Scientist: The target is a response regulator receiver domain-containing protein from Bacteroidota.

Target sequence: MKNLKMILIEDDSKKIDDIRIYVTTKLKFPDFTVKESYQSGVKEILTNDYDLLLLDMSIPTFDKTPFESGGHYEKFGGYKVLKEIVRKKRPIKTILITMFDDFGESDISITLSQIDQSLAEQFAGLYLGSVFYNARENKWQEDLKRIIEEV

Starting minibinder: MSKEERRALIDREIGIIAARANRGISDEEAKALIDRLARFFAEHIGGKTYEEMRADLYRRYERKAERSPKPGRPKSAFVLLLMDLFDERNQ

Colleague: Every structure and change in binding here comes from prediction, not measurement.

Scientist: What happens with R73I and V79A, in the binder's fourth helix?

Colleague: That mutant ranks lower than the start. Position 73 loses its charge and 79 shrinks, but neither design has a reliable placement on the target, so contacts can't explain it.

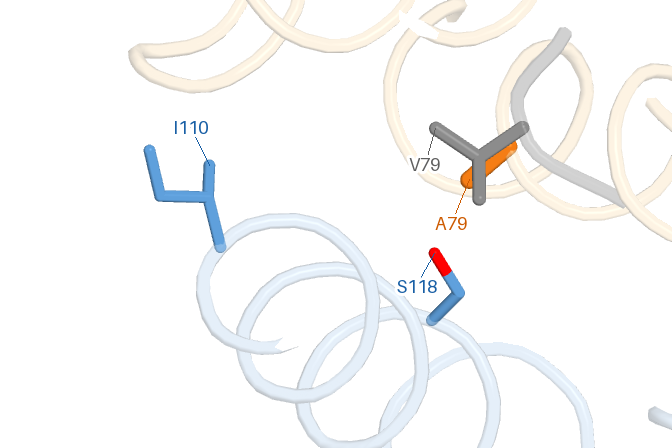
V79A near target I110 and S118, with the old side chain gray, the new one orange and target residues blue. Here and below, any dashes link polar atoms that lie close in one sampled model; a bond that most other predictions lack is treated as absent in the text.

Scientist: And F86E with D87H, further along that helix?

Colleague: The pair underperforms in silico. An aromatic ring becomes an acid and the neighboring acid becomes histidine, with the binding mode still unresolved.

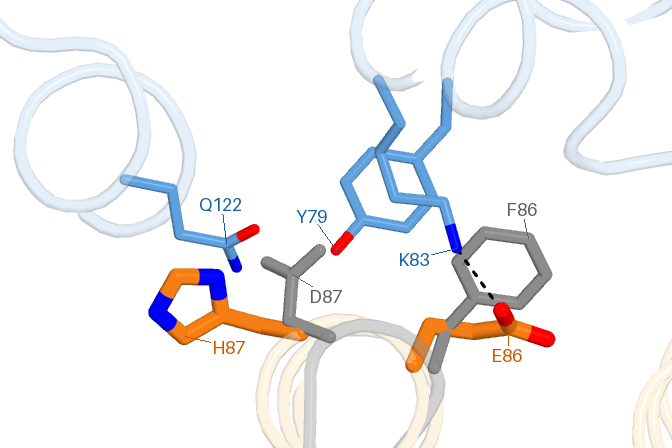
F86E and D87H near target Y79, K83 and Q122, with the old binder laid onto the new pose.

Scientist: What about F86L alone?

Colleague: It also ranks lower. Leucine stays hydrophobic but lacks the ring. Perhaps aromatic character matters here, though there is no trustworthy pose to show it.

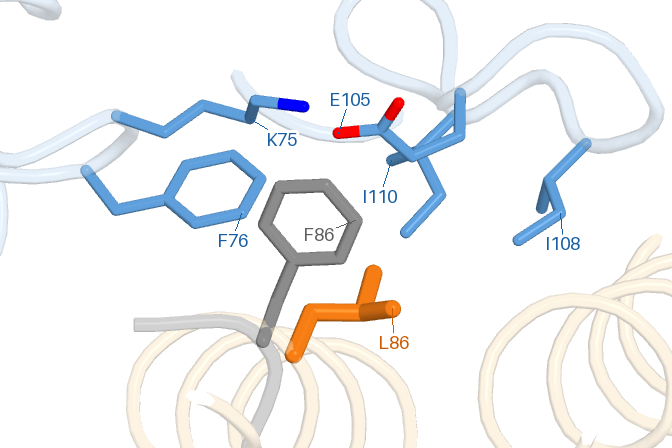
F86L near target K75, F76, E105, I108 and I110.

Scientist: Suppose M83F, F86D and D87E come together.

Colleague: The calculation disfavors them. They add a ring at 83, trade one for an acid at 86 and lengthen the acid at 87. Placement remains uncertain, and I can't blame any single swap.

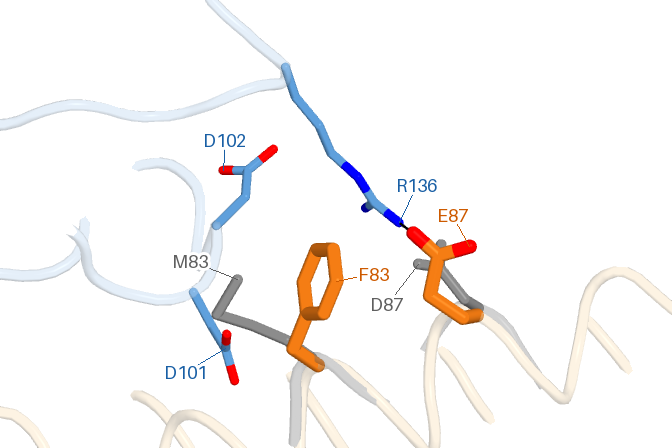
M83F and D87E near target D101, D102 and R136, with the old binder laid onto the new pose.

Scientist: How about D11E in the first helix, with K70G in a loop?

Colleague: This outperforms the start in silico and becomes the parent sequence. The binder now has a credible pose, yet its E11 only grazes target E105, and G70 makes no lasting contact. Glycine might let the loop bend more comfortably, but the contacts don't explain the gain.

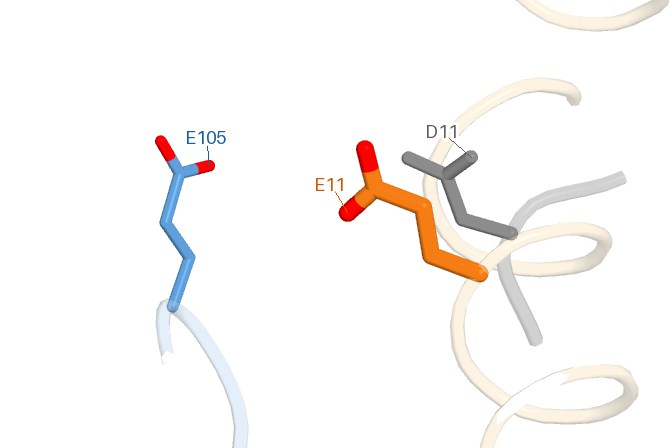
D11E near target E105.

Scientist: On that parent sequence, what do D84L and D87W do?

Colleague: They rank far lower, and the pose becomes unreliable. In the parent sequence, D84 forms a salt bridge with target K83. Binder D87, though close to the like-charged target E74, hydrogen-bonds to the backbone of target K75 and F76. Removing both carboxylates probably sacrifices useful polar anchors.

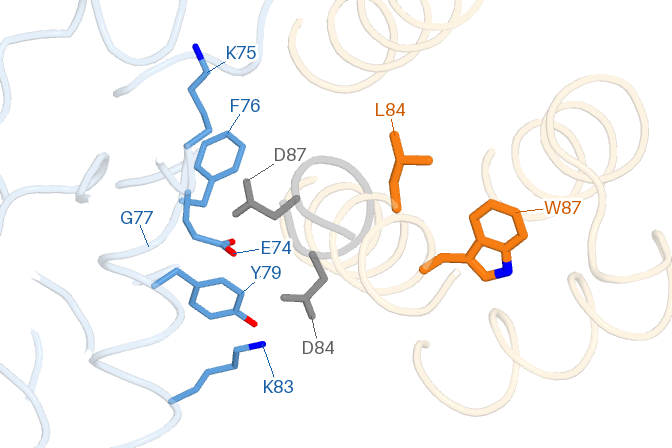
D84L and D87W laid onto the earlier pose, near target E74, K75, F76, Y79 and K83.

Scientist: What of K64R in the third helix and S76L in the fourth?

Colleague: The calculation strongly disfavors them and finds no convincing placement. Binder K64 originally hydrogen-bonds to target Y79, while S76 sits against target S118 and hydrogen-bonds to E121. Leucine is bulkier and lacks serine's hydroxyl, a plausible problem, although arginine could contribute.

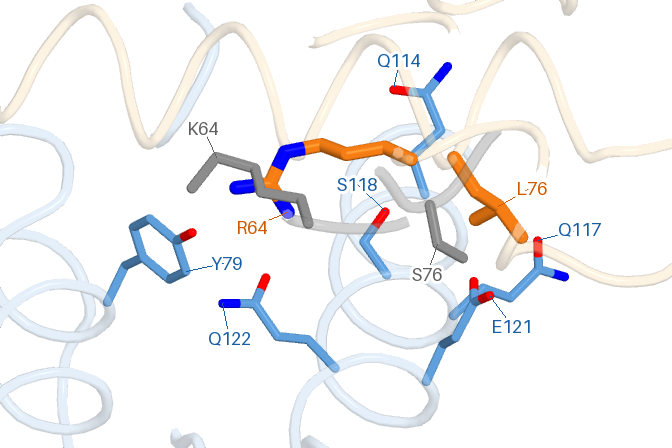
K64R and S76L near target Y79, S118, E121 and Q122.

Scientist: And L80Y with M83W?

Colleague: That mutant underperforms badly in silico, losing its defined pose. Binder L80 normally rests against target Y79, S118 and Q122, and M83 against target M57, F76, Y79 and I115. Large, rigid rings may not fit where these aliphatic side chains do.

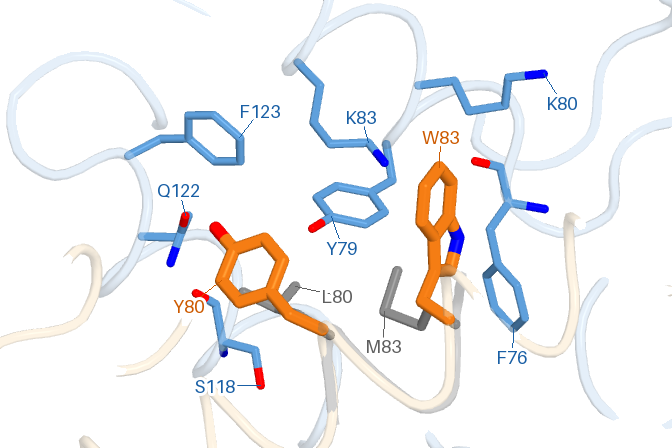
L80Y and M83W laid onto the earlier pose, near target F76, Y79, S118 and Q122.

Scientist: What does L80A do by itself?

Colleague: It ranks far lower, again without a dependable pose. Alanine's methyl group probably can't fill the space leucine occupies between target Y79, S118 and Q122. This single swap shows how much the prediction depends on L80.

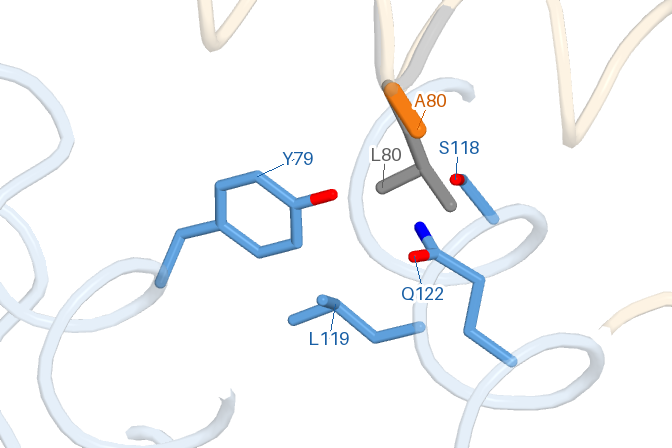
L80A near target Y79, S118, L119 and Q122.

Scientist: How do R67L in the third helix and L82F in the fourth fare?

Colleague: They underperform in silico. Binder position 67 still touches target Q122, and F82 lies against target F76 and I110, where leucine only brushed I110. Elsewhere, binder N22 gains hydrogen bonds, but I14 leaves target I110, and binder A18 and K75 lose their bonds to target Q114 and Q117. The extra local packing may come at the expense of the overall fit.

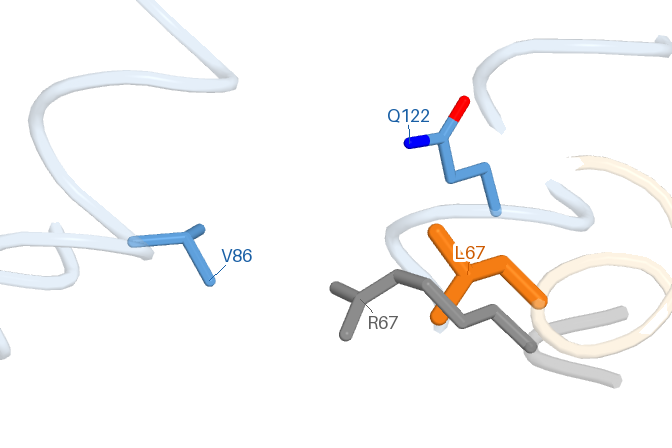
R67L near target V86 and Q122.

Scientist: What about R7K in the first helix, with D87I?

Colleague: The calculation favors this mutant, making it the parent sequence. Position 7 has no stable target contact either way. Binder I87 gives up aspartate's hydrogen bonds to the target backbone and settles against target F76, Y79 and K80. Binder D84 also gains a hydrogen bond to target Y79 as K64 loses its own. I suspect hydrophobic packing and less repulsion from target E74 help, though D87I isn't tested alone.

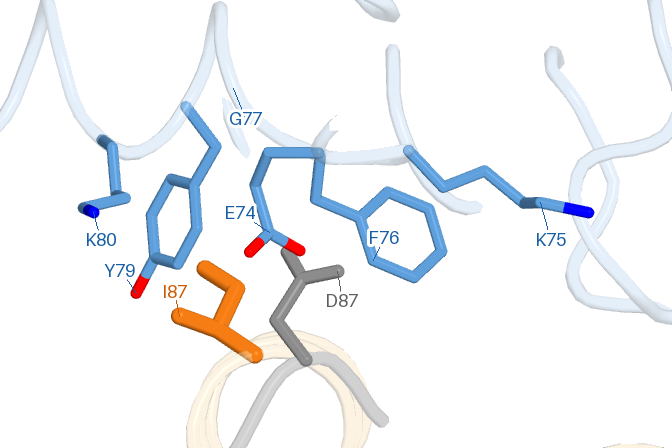
D87I near target E74, F76, Y79 and K80.

Scientist: And A8R, also in the first helix?

Colleague: It ranks about level, so the parent sequence stays. Neither side chain engages the target steadily. Binder S68 loses its hydrogen bond to target Q122, and V79 its packing against target S118, with little apparent consequence.

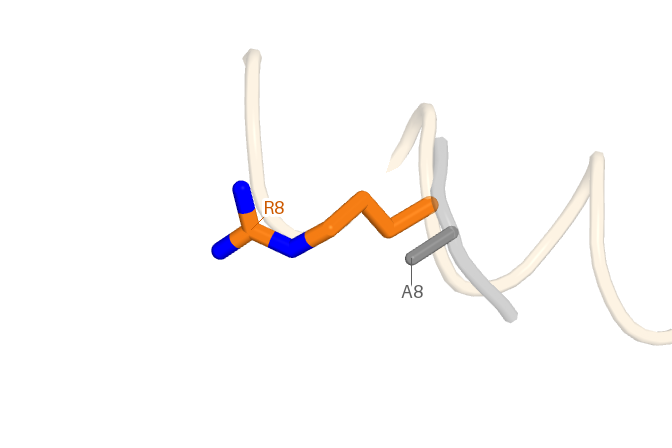
A8R, with no target residue close enough to draw.

Scientist: What happens with L80Y on its own?

Colleague: It is heavily disfavored by the calculation. Leucine's fit against target Y79, S118 and Q122 gives way to an uncertain pose, even with binder M83 intact. Since both alanine and tyrosine fare poorly, this spot seems to need leucine's size and shape.

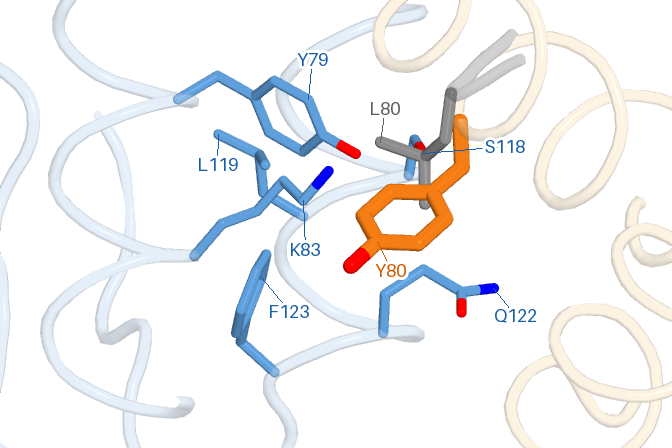
L80Y near target Y79, S118, L119, Q122 and F123.

Scientist: Consider S68R in the loop and R89E in the fourth helix.

Colleague: Together they rank lower. Binder S68 hydrogen-bonds to target Q122, whereas R68 lies along target E121 and Q122 and bonds to E121's backbone. Binder R89 only skims target E74, and E89 has no persistent contact. Reversing the charge near that acid might hurt, but the effects can't be separated.

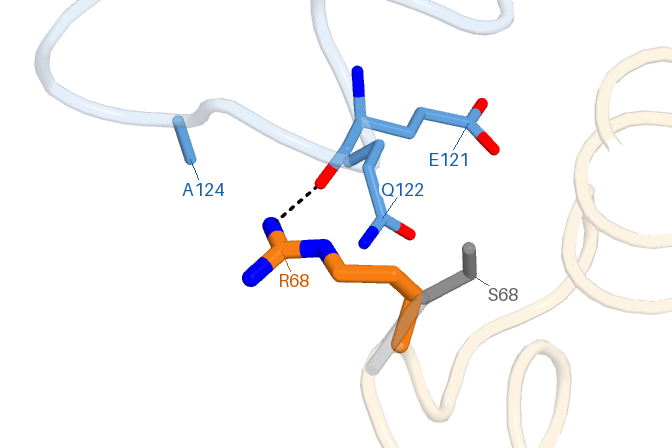
S68R near target E121, Q122 and A124.

Scientist: What about the loop swaps P69R and G72N, plus F86Y?

Colleague: They outperform the parent sequence in silico and are carried forward. Proline and glycine scarcely reached target E121. Now binder R69 makes a backbone-to-backbone hydrogen bond with it and rests on target A124; unlike proline, arginine has a backbone NH to offer. Binder N72 also hydrogen-bonds to E121 and meets target Q117, while binder S68 switches its bond from target Q122 to E121. Binder Y86 keeps the ring's contacts with target K75 and F76 and adds I108. Any of these swaps could contribute.

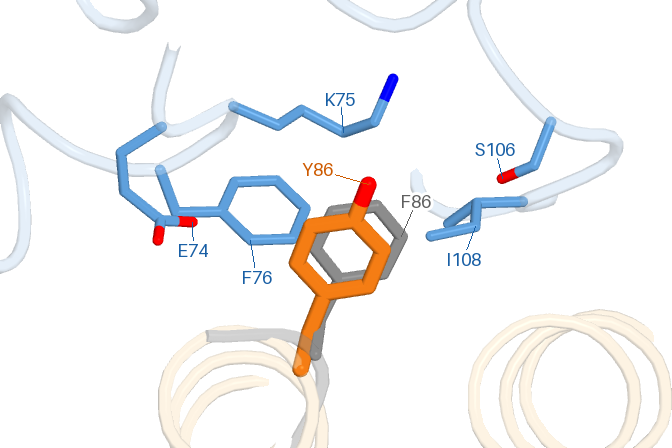
F86Y near target E74, K75, F76, S106 and I108.

Scientist: And K75S, in the binder's fourth helix?

Colleague: It ranks higher and is kept. Lysine lay against target Q114, while serine makes only glancing contact with Q114, Q117 and S118. Binder N72 gains a hydrogen bond to target Q117 and packing against E121, and binder N22 trades its bond to target Q114 for one to the S109 backbone. The smaller side chain may let those residues settle closer.

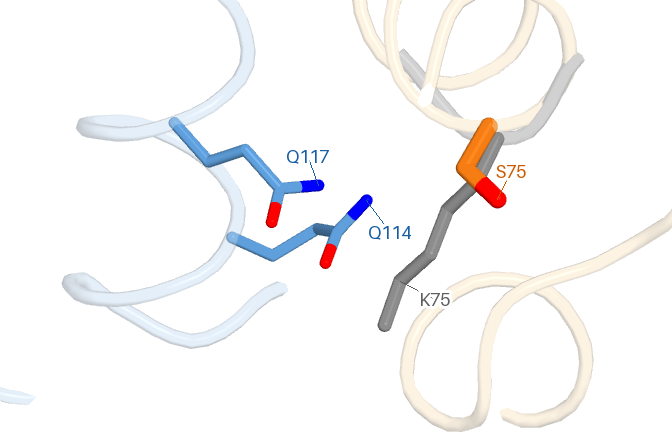
K75S near target Q114 and Q117.

Scientist: Which design comes out best overall?

Colleague: That one, carrying R7K, D11E, P69R, K70G, G72N, K75S, F86Y and D87I. It ranks far above the start, with a confidently predicted interface.

Final sequence: MSKEERKALIEREIGIIAARANRGISDEEAKALIDRLARFFAEHIGGKTYEEMRADLYRRYERKAERSRGPNRPSSAFVLLLMDLYIERNQ

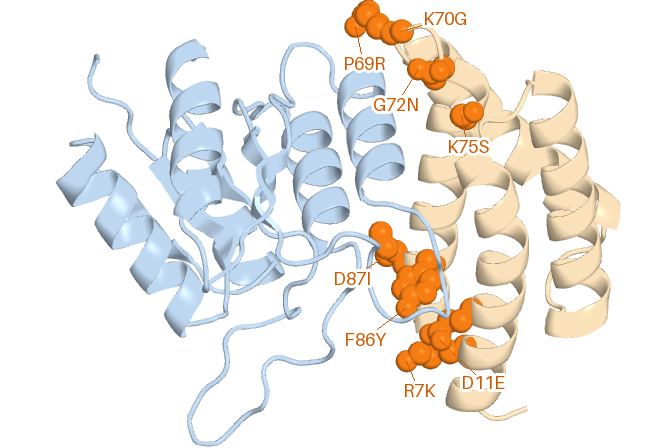
The final complex, with the target pale blue, the binder pale orange and side chains that differ from the start as orange spheres.

Scientist: So what does this target want from a binder?

Colleague: The predictions favor a closely fitted hydrophobic face on the fourth helix. That means leucine at binder position 80 against target Y79, S118 and Q122, an aromatic ring at 86 against target K75, F76 and I108, and isoleucine at 87 against target F76, Y79 and K80. Binder V79 and M83 complete the face, though neither is tested alone, while first-helix I14 and A18 cover target I108 and I110.

Around that core, they favor polar partners: binder D84 for target K83 and Y79, binder N22 for the backbone of target S109 and T111, and binder S68, N72, S76 and the R69 backbone for target E121. At binder position 75, serine is preferred to lysine.

They argue most clearly against shrinking L80 or giving it a ring, and against removing the ring at 86. Bulky hydrophobic replacements at binder positions 76, 83 and 84 also look risky, although that evidence comes only from combined swaps.